# Antibody Fv variants against the chromosome segregation protein ParM

The starting design was an antibody Fv modelled against the bacterial chromosome segregation protein ParM, or possibly one domain of it.

Target: MVRLSSTQNDVLFILYAIEAGGKAQPVPGVKILEMINSSRHSGIHGTNFRTSCHTLVENGLLSKYRNPSLKLAFKLTEDGRERAGEIYRKRLEEDQEK

Starting design: VH: DVQLQESGPSLVKPSQTLSLTCSVTGDLVFLNLWSWIRKFPGNRLEYMGYVDIFLDKLYNPSLKSRISITRDTSKNQYYLDLNSVTTEDTATYYCANKDLDYWGQGTLVTVSA VL: DIVLTQSPATLSVTPGNSVSLSCRASQSVSNNLHWYQQKSHESPRLLIKAASTRESGIPSRFSGSGSGTDFTLSINSVETEDFGMYFCQQSYTRLYTFGGGTKLEIK

Predicted starting complex, target first:
Amino acid sequence: MVRLSSTQNDVLFILYAIEAGGKAQPVPGVKILEMINSSRHSGIHGTNFRTSCHTLVENGLLSKYRNPSLKLAFKLTEDGRERAGEIYRKRLEEDQEK
Amino acid sequence: DVQLQESGPSLVKPSQTLSLTCSVTGDLVFLNLWSWIRKFPGNRLEYMGYVDIFLDKLYNPSLKSRISITRDTSKNQYYLDLNSVTTEDTATYYCANKDLDYWGQGTLVTVSA
Amino acid sequence: DIVLTQSPATLSVTPGNSVSLSCRASQSVSNNLHWYQQKSHESPRLLIKAASTRESGIPSRFSGSGSGTDFTLSINSVETEDFGMYFCQQSYTRLYTFGGGTKLEIK
Repeated sequence: MVRLSSTQNDVLFILYAIEAGGKAQPVPGVKILEMINSSRHSGIHGTNFRTSCHTLVENGLLSKYRNPSLKLAFKLTEDGRERAGEIYRKRLEEDQEK
Repeated sequence: DVQLQESGPSLVKPSQTLSLTCSVTGDLVFLNLWSWIRKFPGNRLEYMGYVDIFLDKLYNPSLKSRISITRDTSKNQYYLDLNSVTTEDTATYYCANKDLDYWGQGTLVTVSA
Repeated sequence: DIVLTQSPATLSVTPGNSVSLSCRASQSVSNNLHWYQQKSHESPRLLIKAASTRESGIPSRFSGSGSGTDFTLSINSVETEDFGMYFCQQSYTRLYTFGGGTKLEIK
């Protein structure tokens, strides 16, 4: 099982949450980064974010999409959804125990 | 294109728990932090706290032992629970987004025996 | 907490005249100061963000200025729809705070 960075965990969590909310289409990378940075006190740099997404694609956890404007979007693969679901469920369990 | 609607009881007895729901429509891609704010009689506004997409929370310290803010992302609903209310908790309660540029219509909650 | 003090508490004005509303912060908030309008039975409406940036759809007669601790909302040529409450809010800290408000009323 590949260990994930905190940024990679955040990306998987956000994509899983968006799918849980009823949206299954690919999400633009800039929107994912925006959501992370609006929620974290210290933002992350776009370069580190893009590297993290690339690694998730290489590991088979995300699919990468490019529209005619050459803007990148990402969607969970089936393996990615399974991994993201574990992360999401664990976070929900921690939240409910409070 | 984004709409927020508060719902819940308009009358709560002292010592009970005030429970409100915020329902959001029209913008699931922007699942950011969502806030609760209240306005007391006399027009004083108080920021109560938030929950973000990662389920992390911030609570106003004056409310910390009594307040719980939670979310159900699959329903696009956000919840406020305020325990052990007194008449001092009578206020209009609003939900809003992170930047406070989208607000619900507000719901008046009266705490009275 | 960062305390925001708004003055005056009430402004009476004849439509067509101009007014200025003051907000003073107990410590510097840089430009993280925002202005809201709230009319009776309505939710607050964001007018000015980041001290001086007018929100989309807000008439040009509204303007904001200031930084640090002293901020001003100006309304040139007040119109009848402008009467109501005005609040400042700081976002310098994660625990947002609001000013006590200024009531703008017809003279």

Numbering runs sequentially along each chain. All structures and outcomes were computed, and none was measured by experiment.

The Fv sat on the target through its heavy chain, chiefly CDR-H2. Heavy Ile53, Phe54 and Leu55 covered a largely helical surface including target Phe13, Ile14, Ala17, Ile36 and Leu92, while heavy Asp56 and Lys57 formed salt bridges beside it. CDR-H1, CDR-H3 and framework Thr73 added further contacts. This design was the first baseline.

## 1. Heavy p.Val29Ile + p.Asn32Met + p.Asp56Gln

In CDR-H1, heavy Val29 had no steady contact and Asn32 hydrogen-bonded to target Ser38. In CDR-H2, Asp56 paired with target Arg40 and Arg91.

Of the two designs, the baseline was probably the better predicted binder, and it stayed. Ile29 packed on target Val27, Lys31 and Met35, and Met32 on Met35, but Gln56 only grazed Ser39. The lost polar bonds, along with packing lost elsewhere, may have outweighed the new hydrophobic contacts.

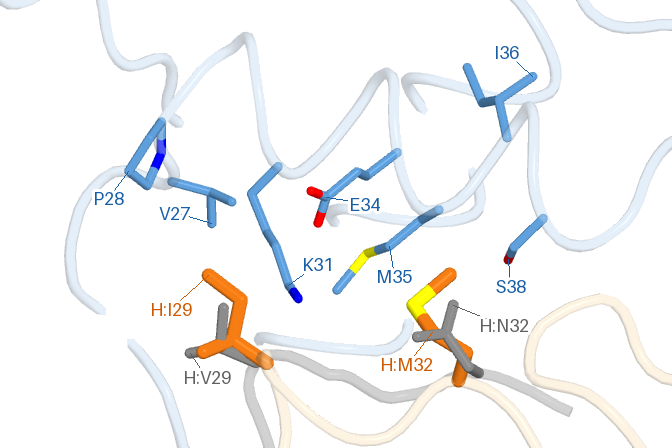
Heavy p.Val29Ile + p.Asn32Met near target Val27, Lys31, Met35 and Ser38, with old side chains gray, new ones orange and target residues blue. Throughout, dashed lines are the polar contacts of just the one model drawn; the discussion ignores those that don't recur across predictions.

## 2. Heavy p.Leu33Tyr

Heavy Leu33, in CDR-H1, had no consistent contact with the target.

Against the baseline, the variant was predicted to bind more weakly and was dropped. It could not be placed confidently, so contacts offered no explanation.

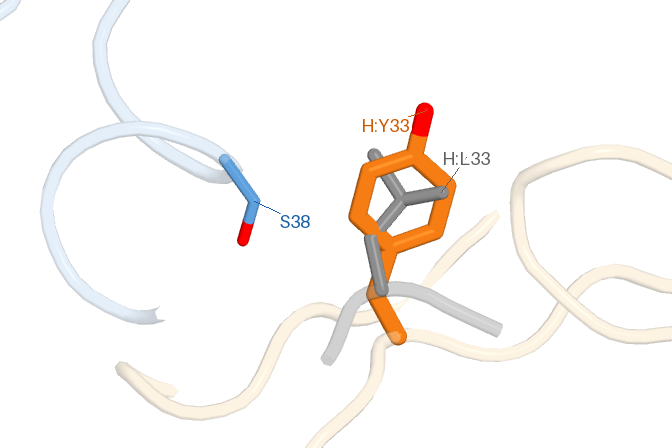
Heavy p.Leu33Tyr beside target Ser38.

## 3. Heavy p.Ile53Ala + p.Leu55Tyr + p.Lys98Ser

Heavy Ile53 packed on target Ile14 and Ala17, and Leu55 on Arg91, Leu92 and Asp95. Heavy Lys98, in CDR-H3, rested on target Ser38.

These substitutions were expected to leave the Fv binding far less tightly, and the baseline held. No reliable pose emerged. Shortening two contacting side chains while enlarging a third may have spoiled the fit.

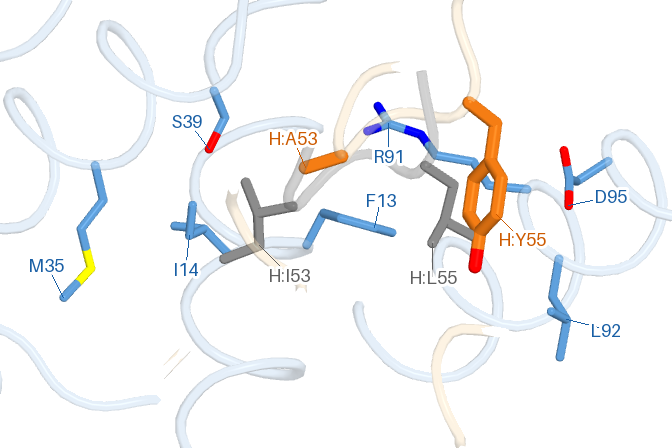
Heavy p.Ile53Ala + p.Leu55Tyr near target Phe13, Ile14, Arg91, Leu92 and Asp95.

## 4. Heavy p.Phe54Leu

Heavy Phe54 lay against target Asp10, Phe13, Ile14, Ile36, Ser39 and Arg40, with a backbone hydrogen bond to Arg91.

With this substitution, predicted binding improved, and the variant became the baseline. Leu54 kept only Asp10, Phe13 and Ile14. Heavy Asp56 lost its bridge to target Arg40, and heavy Leu28 and Leu31 lost their packing. The contacts therefore did not explain the gain, though a smaller, more flexible hydrophobe may have settled more easily than the ring.

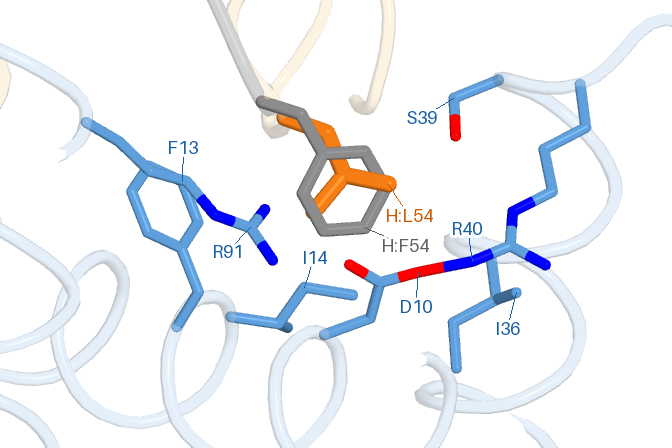
Heavy p.Phe54Leu among target Asp10, Phe13, Ile14, Ile36 and Arg91.

## 5. Heavy p.Leu55Gly

Heavy Leu55, in CDR-H2, now touched target Phe13, Leu92 and Asp95.

The substitution was modelled as strongly affinity-reducing and was not kept. The complex had no dependable pose. Glycine removed the side chain that spanned two target helices and may also have loosened the loop.

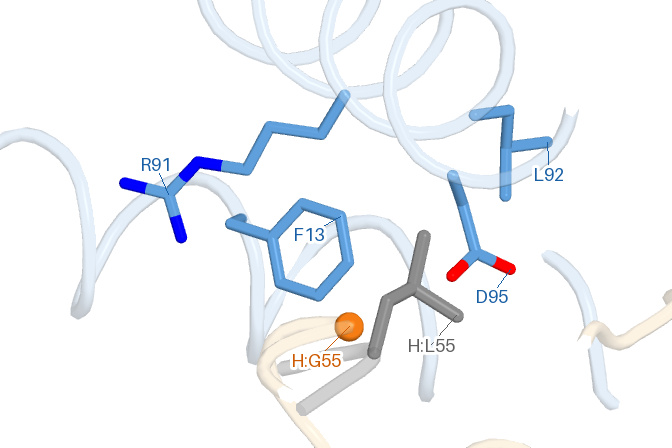
Heavy p.Leu55Gly near target Phe13, Leu92 and Asp95.

## 6. Heavy p.Asp27Glu

Heavy Asp27, in CDR-H1, only brushed target Lys23.

The baseline was by far the better predicted binder and remained. The variant's placement was uncertain, and so marginal a contact did not explain the cost of one extra methylene.

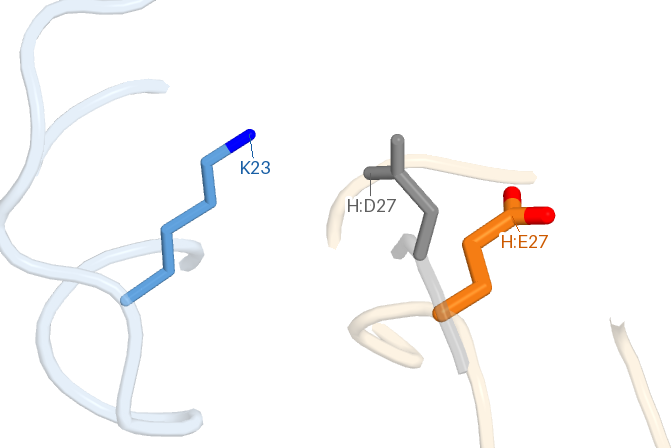
Heavy p.Asp27Glu near target Lys23, with the variant laid onto the earlier design's pose.

## 7. Heavy p.Leu54Phe + p.Leu55Asp

Heavy Leu54 packed on target Asp10, Phe13 and Ile14, and Leu55 on Phe13, Leu92 and Asp95.

Compared with the baseline, the variant had much weaker predicted binding and was discarded. No convincing pose was found. Aspartate would have put a negative charge beside hydrophobic residues and target Asp95, although the restored ring may have contributed too.

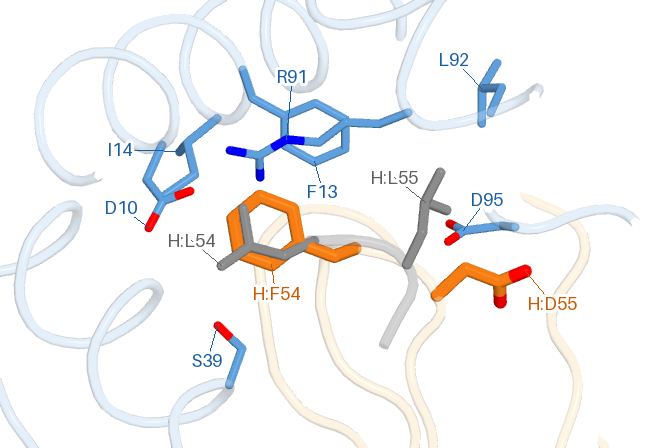
Heavy p.Leu54Phe + p.Leu55Asp near target Phe13, Ile14, Leu92 and Asp95.

## 8. Heavy p.Val29Ile + p.Leu54Thr + p.Leu55Tyr

Heavy Val29 lightly touched target Ile18, Lys23 and Met35, while the two CDR-H2 leucines covered the patch around target Phe13.

The substitutions were expected to loosen binding greatly, so the baseline stood. The pose was unreliable. Small, polar threonine and bulky tyrosine may both have been poor replacements for leucine, but neither was tested alone.

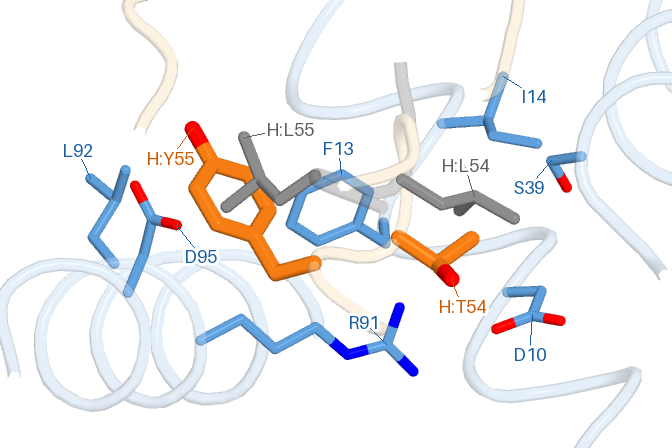
Heavy p.Leu54Thr + p.Leu55Tyr near target Asp10, Phe13, Ile14 and Leu92.

## 9. Heavy p.Asn32His + p.Tyr50Phe

Heavy Asn32 now packed on target Met35. Heavy Tyr50, in CDR-H2, made no stable contact.

Predicted binding improved, and both substitutions entered the baseline. His32 packed on target Met35 and Ser38 and hydrogen-bonded to the latter, while Phe50 packed on Ser39. Light Arg94, in CDR-L3, gained a hydrogen bond to the Ser39 backbone. Histidine offers both a flat face and polar nitrogens, and removing the tyrosine hydroxyl may have allowed a closer approach. Their shares could not be separated.

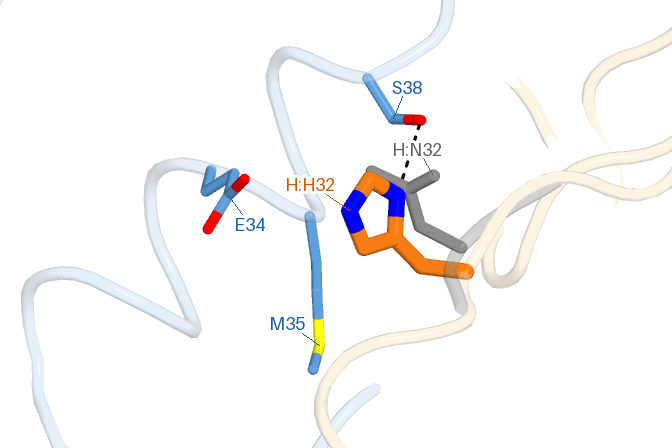
Heavy p.Asn32His near target Glu34, Met35 and Ser38.

## 10. Heavy p.Leu54Phe

Heavy Leu54 now reached target Ile36 as well as Asp10, Phe13 and Ile14.

This reversion was computed to reduce affinity sharply, and leucine stayed. No trustworthy pose remained. The starting design had accommodated phenylalanine, so the adjusted interface may have left less room for it.

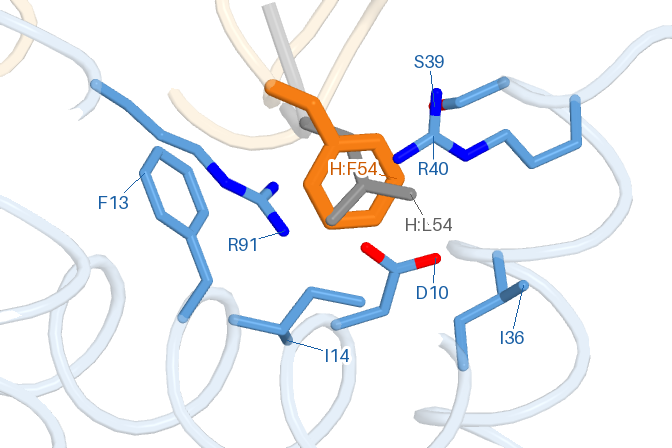
Heavy p.Leu54Phe among target Asp10, Phe13, Ile14 and Ile36.

## 11. Heavy p.Phe50Leu

Heavy Phe50, in CDR-H2, lay against target Ser39.

The better predicted binder was the baseline, which was retained. Leu50 scarcely reached Ser39, and heavy His32 lost its Met35 packing and Ser38 hydrogen bond. Heavy Phe30 moved from target Lys31 to Ile18 and Gly21, and heavy Leu31 met Met35. The ring at position 50 may have helped hold this arrangement together.

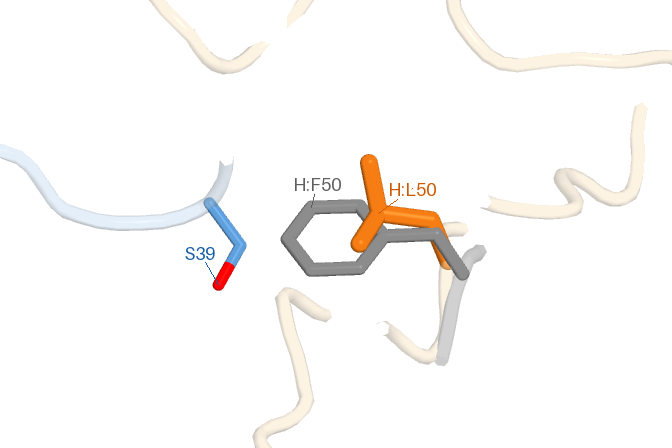
Heavy p.Phe50Leu beside target Ser39.

## 12. Heavy p.Leu33Met + p.Leu54Phe + p.Leu55Gly

Heavy Leu33 now packed on target Ser39. Leu54 occupied its site by target Ile14, and Leu55 touched Phe13, Arg91, Leu92 and Asp95.

The variant was predicted to bind far more weakly than the baseline and was set aside. Its pose was unresolved. Both CDR-H2 substitutions had been costly alone, so little could be learned about Met33.

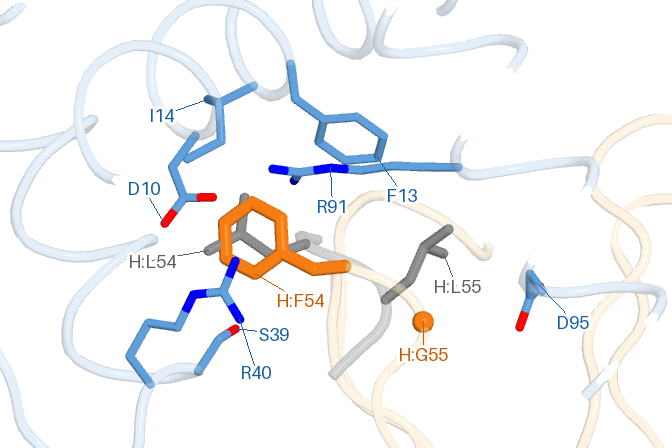
Heavy p.Leu54Phe + p.Leu55Gly near target Phe13, Ile14, Arg91 and Asp95.

## 13. Heavy p.Val29Leu + p.Leu33Tyr + p.Asp52Asn

Heavy Val29 packed on target Lys23, and Leu33 on Ser39. Heavy Asp52, in CDR-H2, both packed on and hydrogen-bonded to Ser39.

These substitutions were expected to leave the Fv binding more tightly, and all joined the baseline. Leu29 skimmed the surface around target Val27 and Met35, Tyr33 packed on Ser38, and Asn52 hydrogen-bonded to both serines. Heavy Asp56 also bonded to Ser39, although His32 released Ser38 and Leu55 released Arg91.

An amide can both donate and accept hydrogen bonds, which may have suited the serine pair, but no substitution was isolated here. Tyr33 had been unfavorable alone in variant 2, so its effect may depend on its neighbors.

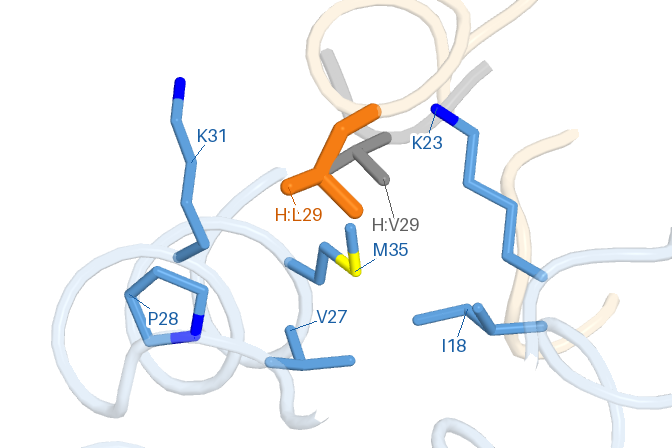
Heavy p.Val29Leu near target Ile18, Lys23, Val27, Pro28, Lys31 and Met35.

## 14. Heavy p.Asp27Ser + p.Phe30Leu + p.Leu54Gln

In CDR-H1, heavy Asp27 grazed target Lys23 and Phe30 packed on Lys31. Heavy Leu54 touched target Asp10, Phe13, Ile14 and Ile36.

Predicted binding suffered badly, and the baseline was unchanged. Ser27 and Leu30 made no lasting contacts, and Gln54 kept only Ile14. Heavy Asp56 lost its Ser39 hydrogen bond, and heavy Lys98 left Ser38. A polar amide in a mostly hydrophobic site was one plausible cause.

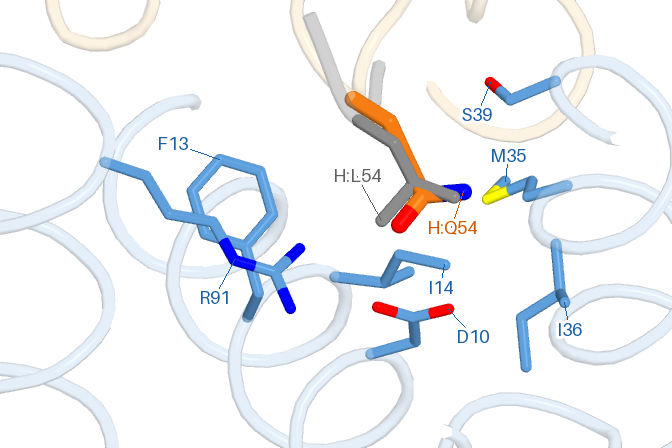
Heavy p.Leu54Gln among target Asp10, Phe13, Ile14 and Ile36.

## 15. Heavy p.Lys57Phe

Heavy Lys57, in CDR-H2, formed a salt bridge with target Asp95.

The substitution was modelled as strongly affinity-reducing and was not adopted. Phe57 packed on the target's terminal Lys98, and heavy Leu55 regained target Arg91. Neither contact apparently made up for the lost charge pair.

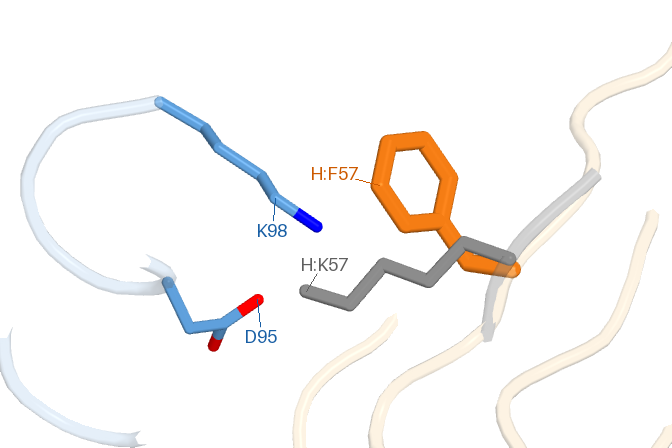
Heavy p.Lys57Phe near target Asp95 and Lys98.

## The final design and what the target favors

Variant 13 was the best overall, with a confidently modelled interface and far better predicted binding than the start. It carried heavy p.Val29Leu + p.Asn32His + p.Leu33Tyr + p.Tyr50Phe + p.Asp52Asn + p.Phe54Leu.

Final design: VH: DVQLQESGPSLVKPSQTLSLTCSVTGDLLFLHYWSWIRKFPGNRLEYMGFVNILLDKLYNPSLKSRISITRDTSKNQYYLDLNSVTTEDTATYYCANKDLDYWGQGTLVTVSA VL: DIVLTQSPATLSVTPGNSVSLSCRASQSVSNNLHWYQQKSHESPRLLIKAASTRESGIPSRFSGSGSGTDFTLSINSVETEDFGMYFCQQSYTRLYTFGGGTKLEIK

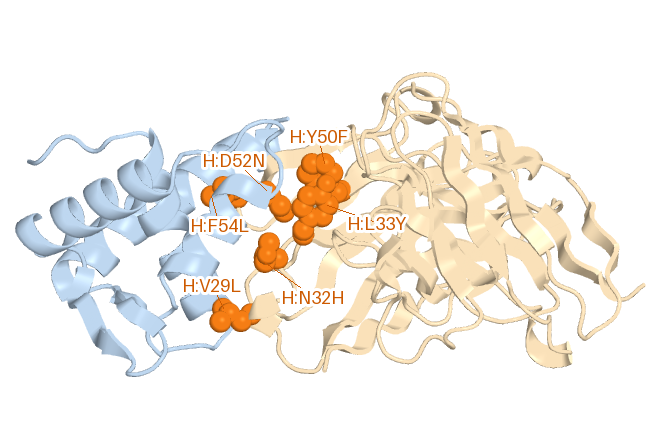
The whole final complex, with the target pale blue, the binder pale orange and side chains that differ from the start as orange spheres.

The predictions favored an aliphatic CDR-H2 tip: heavy Ile53 on target Ala17, Ile18 and Met35, Leu54 on Phe13, Ile14 and Ile36, and Leu55 on Phe13 and Leu92. Beside it, they favored a positive charge at heavy 57, facing target Asp95.

Target Ser38 and Ser39 formed a second anchor. The preferred design gave them hydrogen-bond partners in heavy Asn52, heavy Asp56 and light Arg94, with aromatic packing from heavy Tyr33 and Phe50. At the edges, heavy Phe30 and His32 covered target Lys31 and Met35, and heavy Thr73 bonded to Tyr88.

The predictions argued against phenylalanine at heavy 54 or 57, glycine at 55, leucine at 50 and glutamate at 27, each tested alone. Polar residues at 54, and aspartate or tyrosine at 55, were also disfavored, though only in combinations.